The target is a bacterial SnoaL-like domain-containing protein, or possibly one domain of it. Its site combines a helical face, exposed strand residues and a loop.

Target sequence: MPRVTRERLQEFEDFLASYNKCWYEKDLSELRKIHANDGDIIYFDNHKDCDSFDIDDHLKKVKHFFETGNIVNLLYENMIVYENNNSACIIVTLRYSDKPKPGVRSTYYLEKEEMSWRIRHIHYSFDPNED

Starting minibinder: SYDRDNPLFRVEFKDRDDGYDYDVKVEIYPYDDDGDDVYFLVIQKRNRPNGIEQNFAKFLDEDEKEDFLEDLAEYLRRQQQ

Modelled complex:
């Protein structure tokens, strides 16, 4: 999968902005729509006990977080994208606006469905080199 | 850590990039991190047609901060001709 050009990055920046908007607005319906239609996704979180292996389990946990957690602005650093015709891999550092360190090493694996990008897999991991 | 109420630098401007119109805010904060990165750059771009916001960040040392500010000043100067 080749690395995309700077011009092509705009599409994926827009995608992540849309994804972040779902969280900020606590919009579970839009959050479901941005994932693979068959619901077969794998989500690995940077926090304990937040992993999910299908969209229904994931959204159940997200709903609970929306009820009890604190939503903060997410900031993106140094996005790189690898793309072929029907799939893309976004690699980026995610930073919470209220506590930007440690950053979160983030991978979004996308598949194109009906001309739209959909999330198949997300992997988040705190950067062990930041304290 | 940093004080979100006290940036060293803030500018807001309208920008057209790759066919889209944006409202852009650029902020640089001093960042207190035991001798590591000294400045925290935050850029917010709001796409005017759809209202979706993009939020970017980067930690900068002093030289990178000065280079960024010089580049931004030149960019804004050319934009206003």
């Amino acid at each position: 999968m080749p690395r995309v050009t700077r011009e092509r990055l705009q599409e994926f920046e827009d995608f992540l902005a849309s994804y972040n908007k779902c969280w900020y607005e606590k919009d579970l319906s839009e959050l479901r729509k941005i994932h693979a239609n068959d619901g077969d996704i794998i989500y690995f979180d940077n926090h304990k006990d937040c992993d999910s292996f299908d969209i229904d389990d994931h959204l159940k946990k997200v709903k609970h977080f929306f009820e009890t957690g604190n939503i903060v602005n997410l900031l993106y650093e140094n996005m790189i994208v690898y793309e072929n015709n029907n799939s893309a891999c976004i690699i980026v550092t995610l930073r919470y606006s209220d506590k930007p360190k440690p950053g979160v090493r983030s991978t979004y694996y996308l598949e194109k469905e009906e001309m739209s990008w959909r999330i198949r897999h997300i992997h988040y991991s705190f950067d062990p080199n930041e304290d | 850590s940093y004080d979100r109420d006290n940036p060293l630098f803030r500018v807001e401007f309208k920008d057209r990039d790759d066919g889209y119109d944006y409202d852009v805010k650029v902020e640089i904060y001093p960042y207190d991190d035991d001798g590591d990165d000294v400045y925290f750059l935050v850029i917010q771009k709001r796409n005017r047609p759809n209202g979706i916001e993009q939020n970017f960040a980067k930690f900068l040392d002093e030289d990178e901060k000065e280079d960024f500010l010089e580049d931004l000043a030149e960019y804004l100067r050319r934009q206003q001709q």

The helical face runs from the target's Arg6 to Lys21, the strand residues include Leu75, Tyr76 and Arg95, and the loop spans Ser97 to Lys101. All structures and binding effects here are computed, not measured. Each round makes replacements in the parent, the best binder so far.

Problem 1. Does predicted binding survive Asp18Phe/Val38Glu intact?

Solution. Yes, and it improves. In the binder's loops, Asp18 only grazes the target's Glu7 and Gln10, whereas Phe18 rests against Glu7. Val38 has no lasting contact, but Glu38 forms a salt bridge with the target's Lys101. Removing a negative charge near Glu7 or adding one near Lys101 could each help. Both replacements enter the parent.

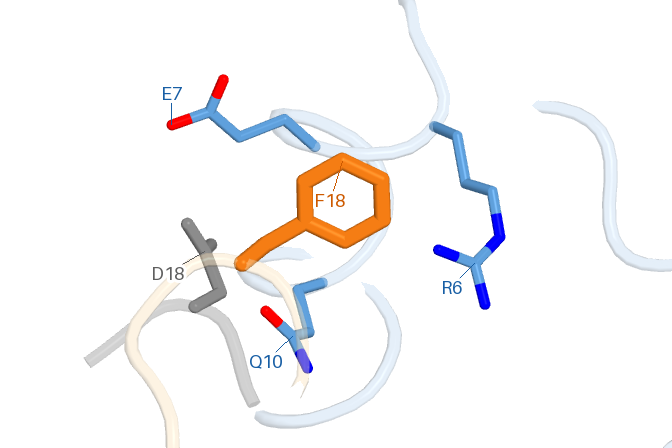
Asp18Phe beside the target's Arg6, Glu7 and Gln10, with the old side chain gray, the new one orange and target residues blue. Only one of the repeated predictions is pictured each time, with dashes for its possible hydrogen bonds; the description keeps to bonds found in a majority of the models.

Problem 2. Is the Val42Leu variant expected to hold the target more tightly?

Solution. Seemingly not; its grip loosens. Either side chain reaches from the binder's third strand to the target's Leu75, so the contacts do not explain the loss. The longer leucine may fit less comfortably. Val42 stays.

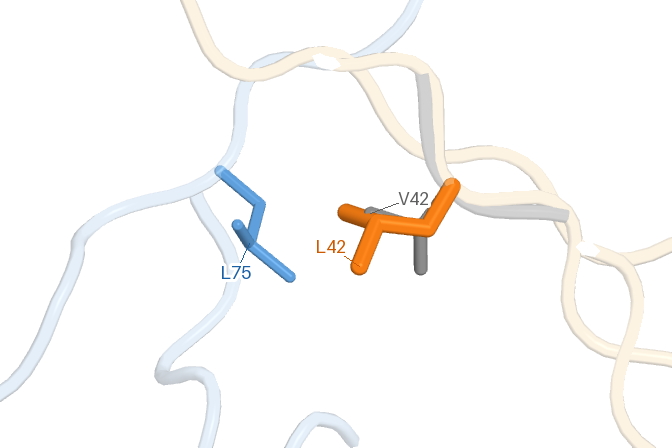
Val42Leu beside the target's Leu75.

Problem 3. Describe the change in predicted affinity resulting from Tyr31Asp/Glu38Val.

Solution. It falls sharply, and the binder has no reliable placement. The parent's loop residue Tyr31 lies against the target's Pro100 and Lys101, while Glu38 pairs with Lys101. The starting binder docks with Val38, so suspicion falls on the lost ring, though this round cannot separate the replacements. Neither is kept.

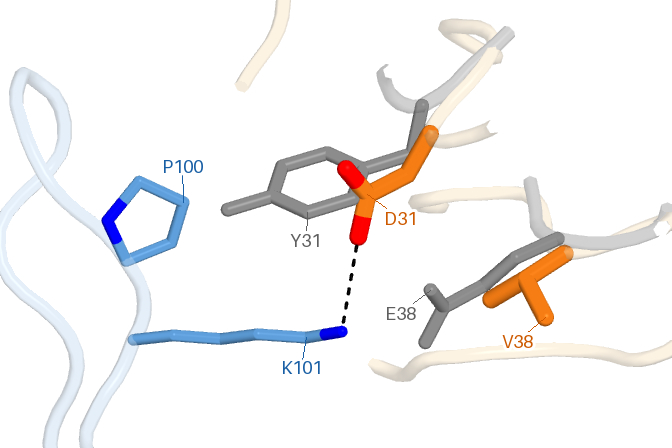
Tyr31Asp/Glu38Val with the target's Pro100 and Lys101.

Problem 4. In round 4, is Phe59Tyr predicted to bind more tightly than the parent?

Solution. No; predicted binding is far weaker, with no trustworthy pose. Phe59, on the binder's fourth strand, nestles among the target's Arg95, Pro100 and Lys101. Tyrosine adds only a hydroxyl, which suggests a snug space with no room or partner for a polar tip. Phe59 stays.

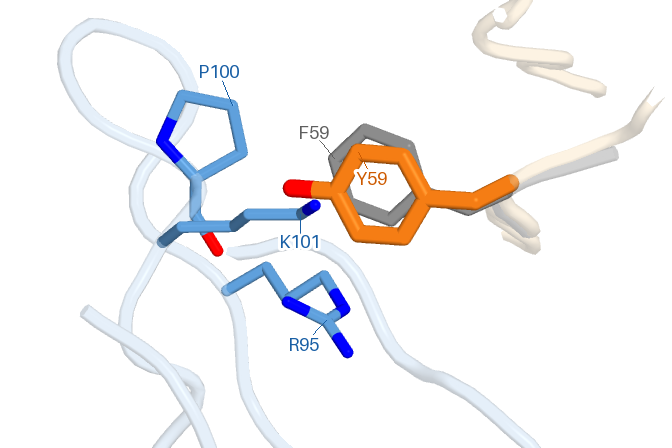
Phe59Tyr laid onto the parent's pose, with the target's Arg95, Pro100 and Lys101.

Problem 5. Does modelled binding survive Gln54Ile intact?

Solution. Yes, and it improves. On the fourth strand, Gln54 touches the target's Glu13 and hydrogen-bonds to Asp14. Ile54 gives up that bond but contacts Glu13 and Tyr76, and the binder's Phe56 now reaches Tyr76 too. Nonpolar packing around the ring apparently outweighs the lost bond. Ile54 joins the parent.

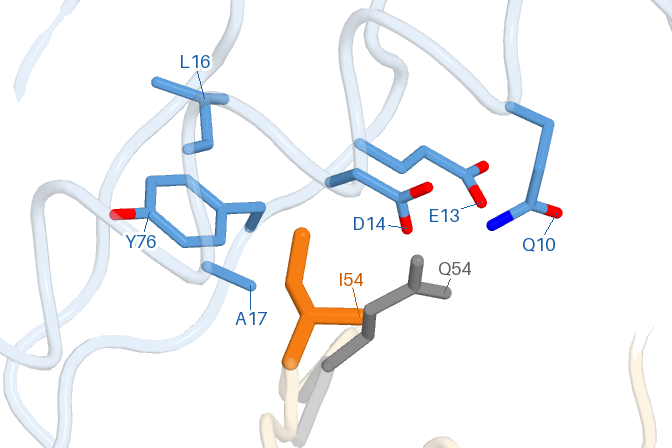
Gln54Ile among target residues including Glu13, Asp14 and Tyr76.

Problem 6. Is the Arg4Met variant expected to hold the target more tightly?

Solution. Seemingly not; its grip loosens greatly. The parent's loop residue Arg4 hydrogen-bonds to the target's Ser97. Methionine cannot donate such a bond from its side chain, and the binder adopts a different pose, with Met4 against the target's Ser18. The polar contact may help set the orientation. Met4 is discarded.

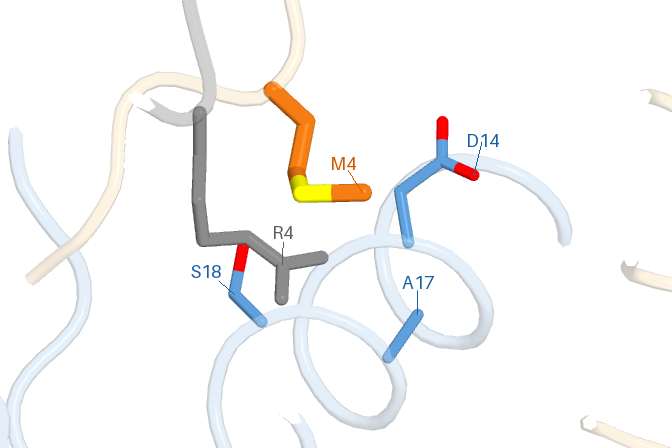
Arg4Met with the old binder laid onto the new pose, near the target's Asp14, Ala17 and Ser18.

Problem 7. Describe the change in predicted affinity resulting from Phe18Tyr/Ile54Gly.

Solution. Predicted affinity falls. Tyr18 meets the target's Glu7 just as Phe18 does, but Gly54 loses the packing on Glu13 and Tyr76 and merely brushes Ala17. New contacts from the binder's Tyr22 and Lys58, to the target's Asp14 and Glu77 respectively, do not compensate. Glycine, which also tends to destabilize strands, is the likelier cause, though it is not tested alone. The parent stands.

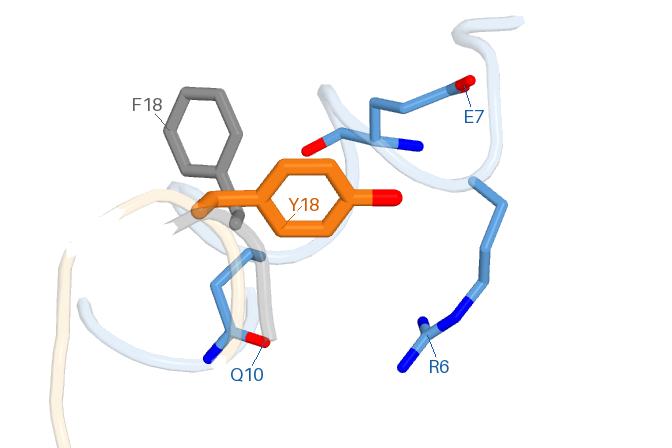
Phe18Tyr beside the target's Arg6, Glu7 and Gln10.

Problem 8. In round 8, is Arg4Gln/Asp17Glu predicted to bind more tightly than the parent?

Solution. Yes, it is. Gln4 takes over Arg4's hydrogen bonding to the target's Ser97, aiming at its backbone, and the binder's Tyr2 gains packing on that serine. In another binder loop, Asp17 skims the target's Arg6 and Glu17 skims Gln10. Position 4 may need polarity more than charge, but the gain belongs to the pair. Both are carried forward.

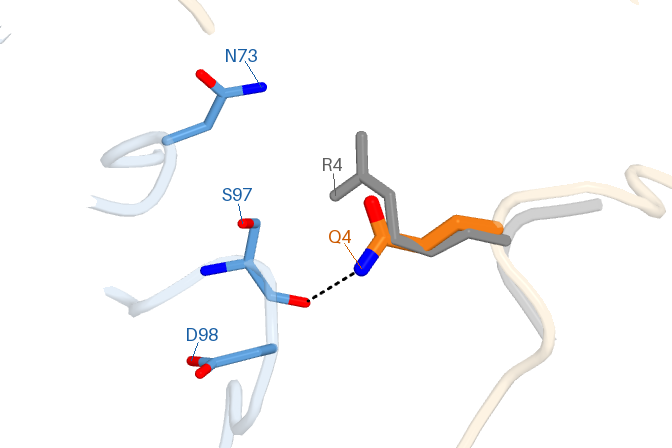
Arg4Gln near the target's Asn73, Ser97 and Asp98.

Problem 9. Does predicted binding survive Ile52Leu intact?

Solution. Yes, and it improves. Ile52, on the fourth strand, sits against the target's Ala17. Leu52 covers both Ala17 and Asp14, and the binder's Asn47 gains a hydrogen bond to Asp14. Branching farther from the backbone seems to suit this helical surface. Leu52 enters the parent.

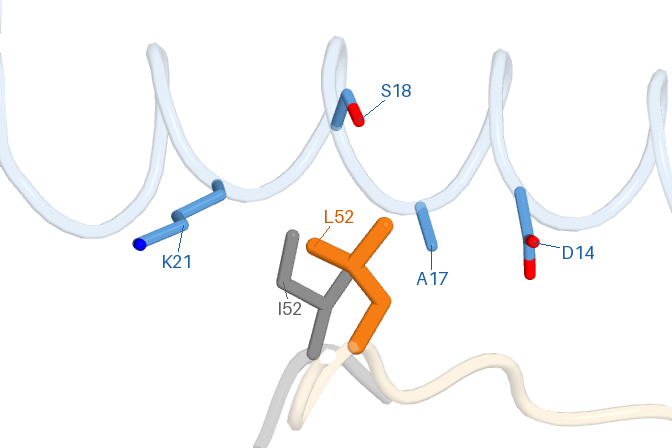
Ile52Leu facing the target's Asp14, Ala17, Ser18 and Lys21.

Problem 10. Is the Phe56Asn/Phe59Ser variant expected to hold the target more tightly?

Solution. Seemingly not; its grip is much looser and its placement uncertain. In the parent, Phe56 covers the target's Glu13 and Tyr76, and Phe59 meets Arg95, Pro100 and Lys101. Small polar side chains probably leave both patches unfilled, though their separate costs are unknown. Both phenylalanines stay.

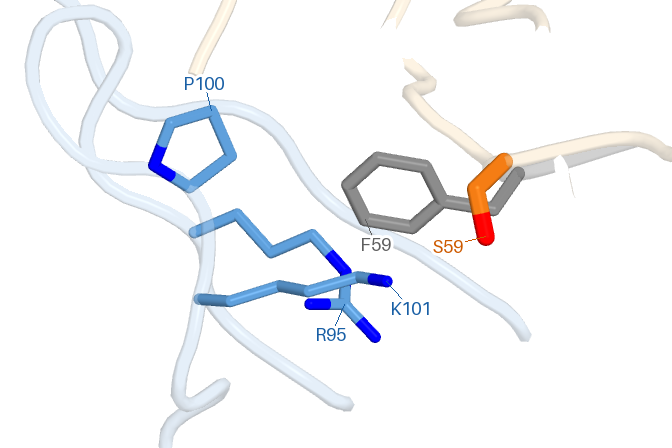
Phe59Ser laid onto the parent's pose, with the target's Arg95, Pro100 and Lys101.

Problem 11. Describe the change in predicted affinity resulting from Glu38Trp.

Solution. Predicted affinity holds about steady. The binder loses Glu38's salt bridge to the target's Lys101, and Trp38 finds no stable partner. The bridge therefore seems dispensable here, perhaps because water competes for exposed charges. With nothing gained, Glu38 stays.

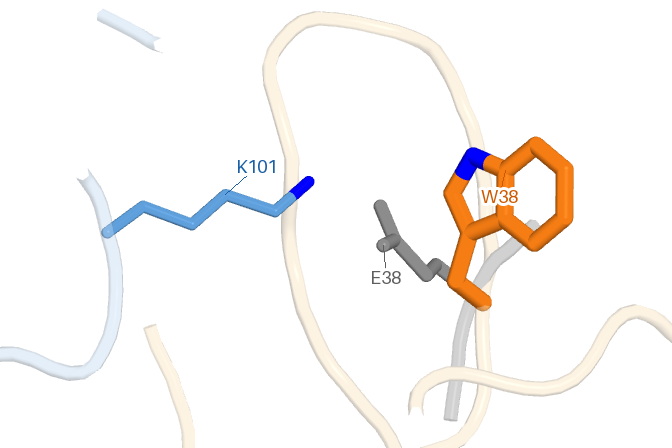
Glu38Trp near the target's Lys101.

Problem 12. In round 12, is Tyr22Gln predicted to bind more tightly than the parent?

Solution. No, predicted binding is essentially unchanged. Tyr22, on the second strand, both leans on and hydrogen-bonds to the target's Gln10. Gln22 keeps only the bond, and the binder's Lys45 loses its salt bridge to the target's Glu13. A hydrogen-bonding group seems sufficient here. The parent keeps Tyr22.

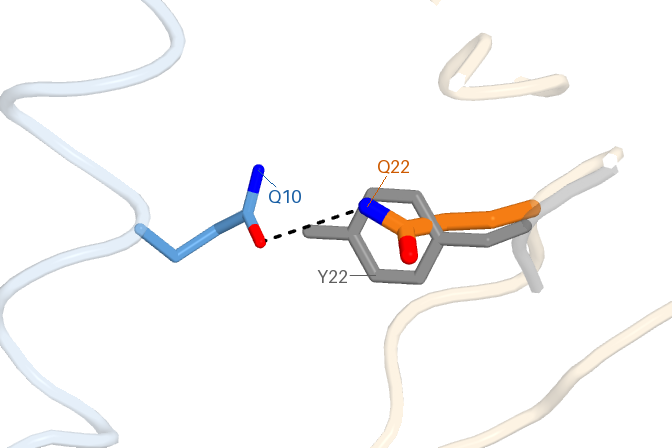
Tyr22Gln beside the target's Gln10.

Problem 13. Does modelled binding survive Leu52Met intact?

Solution. Yes, at about the same level. Met52 keeps Leu52's contact with the target's Ala17 and reaches Ser18 and Lys21, but leaves Asp14, which also loses its bond to the binder's Asn47. These gains and losses plausibly cancel. Leu52 stays.

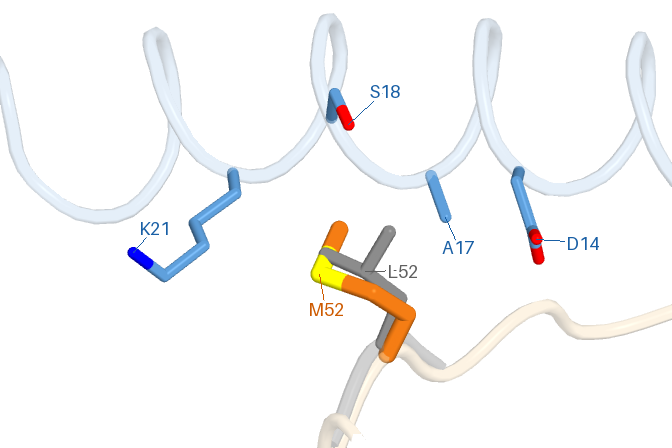
Leu52Met facing the target's Asp14, Ala17, Ser18 and Lys21.

Problem 14. Is the Tyr2Thr/Tyr31Glu variant expected to hold the target more tightly?

Solution. Seemingly not; its grip weakens drastically, and no dependable pose emerges. The parent's loop residue Tyr2 hydrogen-bonds to the backbone of the target's Ser97 and lies against Ser97 and Pro100, while Tyr31 covers Pro100 and Lys101. Aromatic rings pack well on proline, so losing either could be costly. Both tyrosines stay.

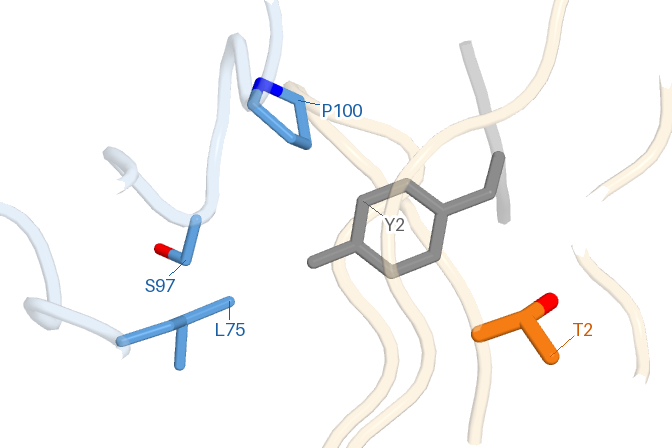
Tyr2Thr laid onto the parent's pose, with the target's Leu75, Ser97 and Pro100.

Problem 15. Describe the change in predicted affinity resulting from Glu38Gln/Phe56Met.

Solution. Predicted affinity barely moves. Gln38 turns the salt bridge with the target's Lys101 into a hydrogen bond, and Met56 preserves Phe56's packing on Glu13 and Tyr76. The binder's Phe40 also gains contact with the target's Arg95. Position 56 may need nonpolar bulk more than a ring. Neither replacement is adopted.

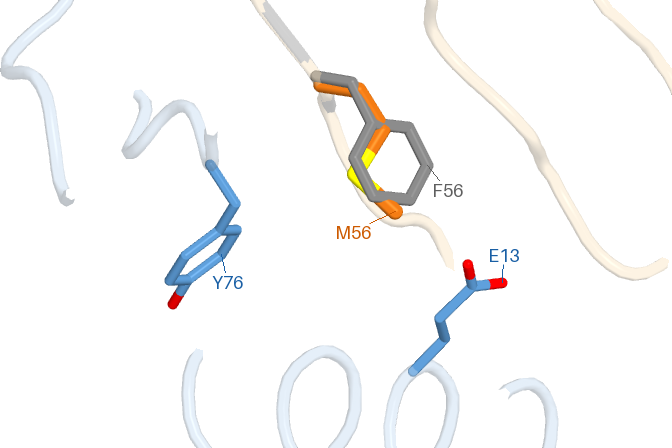
Phe56Met against the target's Glu13 and Tyr76.

Problem 16. In round 16, is Phe40Arg predicted to bind more tightly than the parent?

Solution. No; predicted binding is far weaker, and the complex has no convincing arrangement. Phe40, on the third strand, contacts the target's Leu75 and Pro100. Arginine would probably bury a charge on this nonpolar patch, near the target's positive Arg95. Phe40 stays.

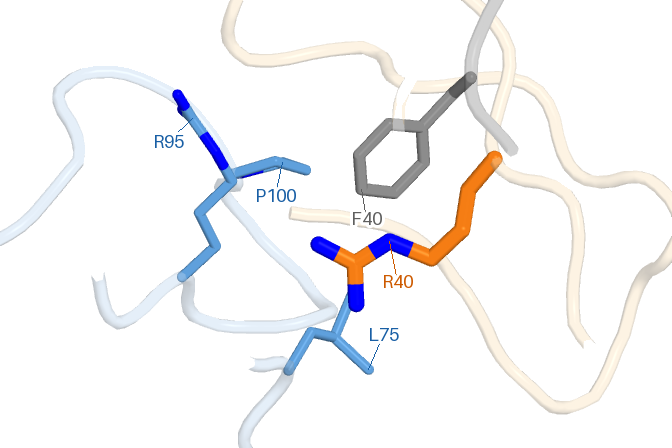
Phe40Arg laid onto the parent's pose, with the target's Leu75, Arg95 and Pro100.

The best design comes from round 9 and carries Arg4Gln/Asp17Glu/Asp18Phe/Val38Glu/Gln54Ile/Ile52Leu. It is predicted to bind far better than the starting binder, with a confidently modelled interface.

Final sequence: SYDQDNPLFRVEFKDREFGYDYDVKVEIYPYDDDGDDEYFLVIQKRNRPNGLEINFAKFLDEDEKEDFLEDLAEYLRRQQQ

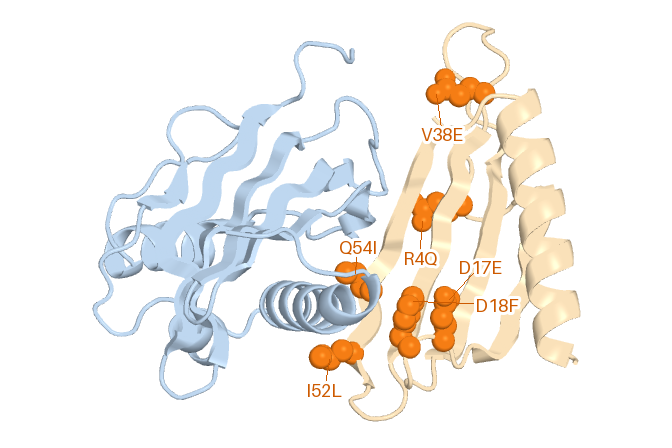
The final complex, with the target pale blue, the binder pale orange and side chains that differ from the start as orange spheres.

The predictions favor a binder that pairs backbone to backbone with the target's Tyr76, as Asn55 and Ala57 do, and surrounds the target's Leu75 and Pro100 with nonpolar and aromatic groups. The binder's Phe40 and Phe59 have the clearest support, and Val42 fares better than leucine. Tyr2 and Tyr31 also appear worth keeping, although they are only tested alongside other replacements.

Against the target's helix and Tyr76, the predictions favor nonpolar side chains on the binder: leucine or methionine at 52, isoleucine at 54, and phenylalanine or possibly methionine at 56. Hydrogen-bonding groups suit binder positions 4 and 22, though Gln4 shows no steady contact in the final model. That model has the binder's Phe18 against the target's Arg6 and Glu7, and Glu17 in a salt bridge with Arg6, but neither benefit is isolated. Position 38 tolerates varied side chains.

On the binder, the predictions argue against arginine at 40, even an added hydroxyl at 59, and methionine at 4. With less certainty, they also discourage glycine at 54 and trading the rings at 2, 31, 56 or 59 for small polar or acidic side chains.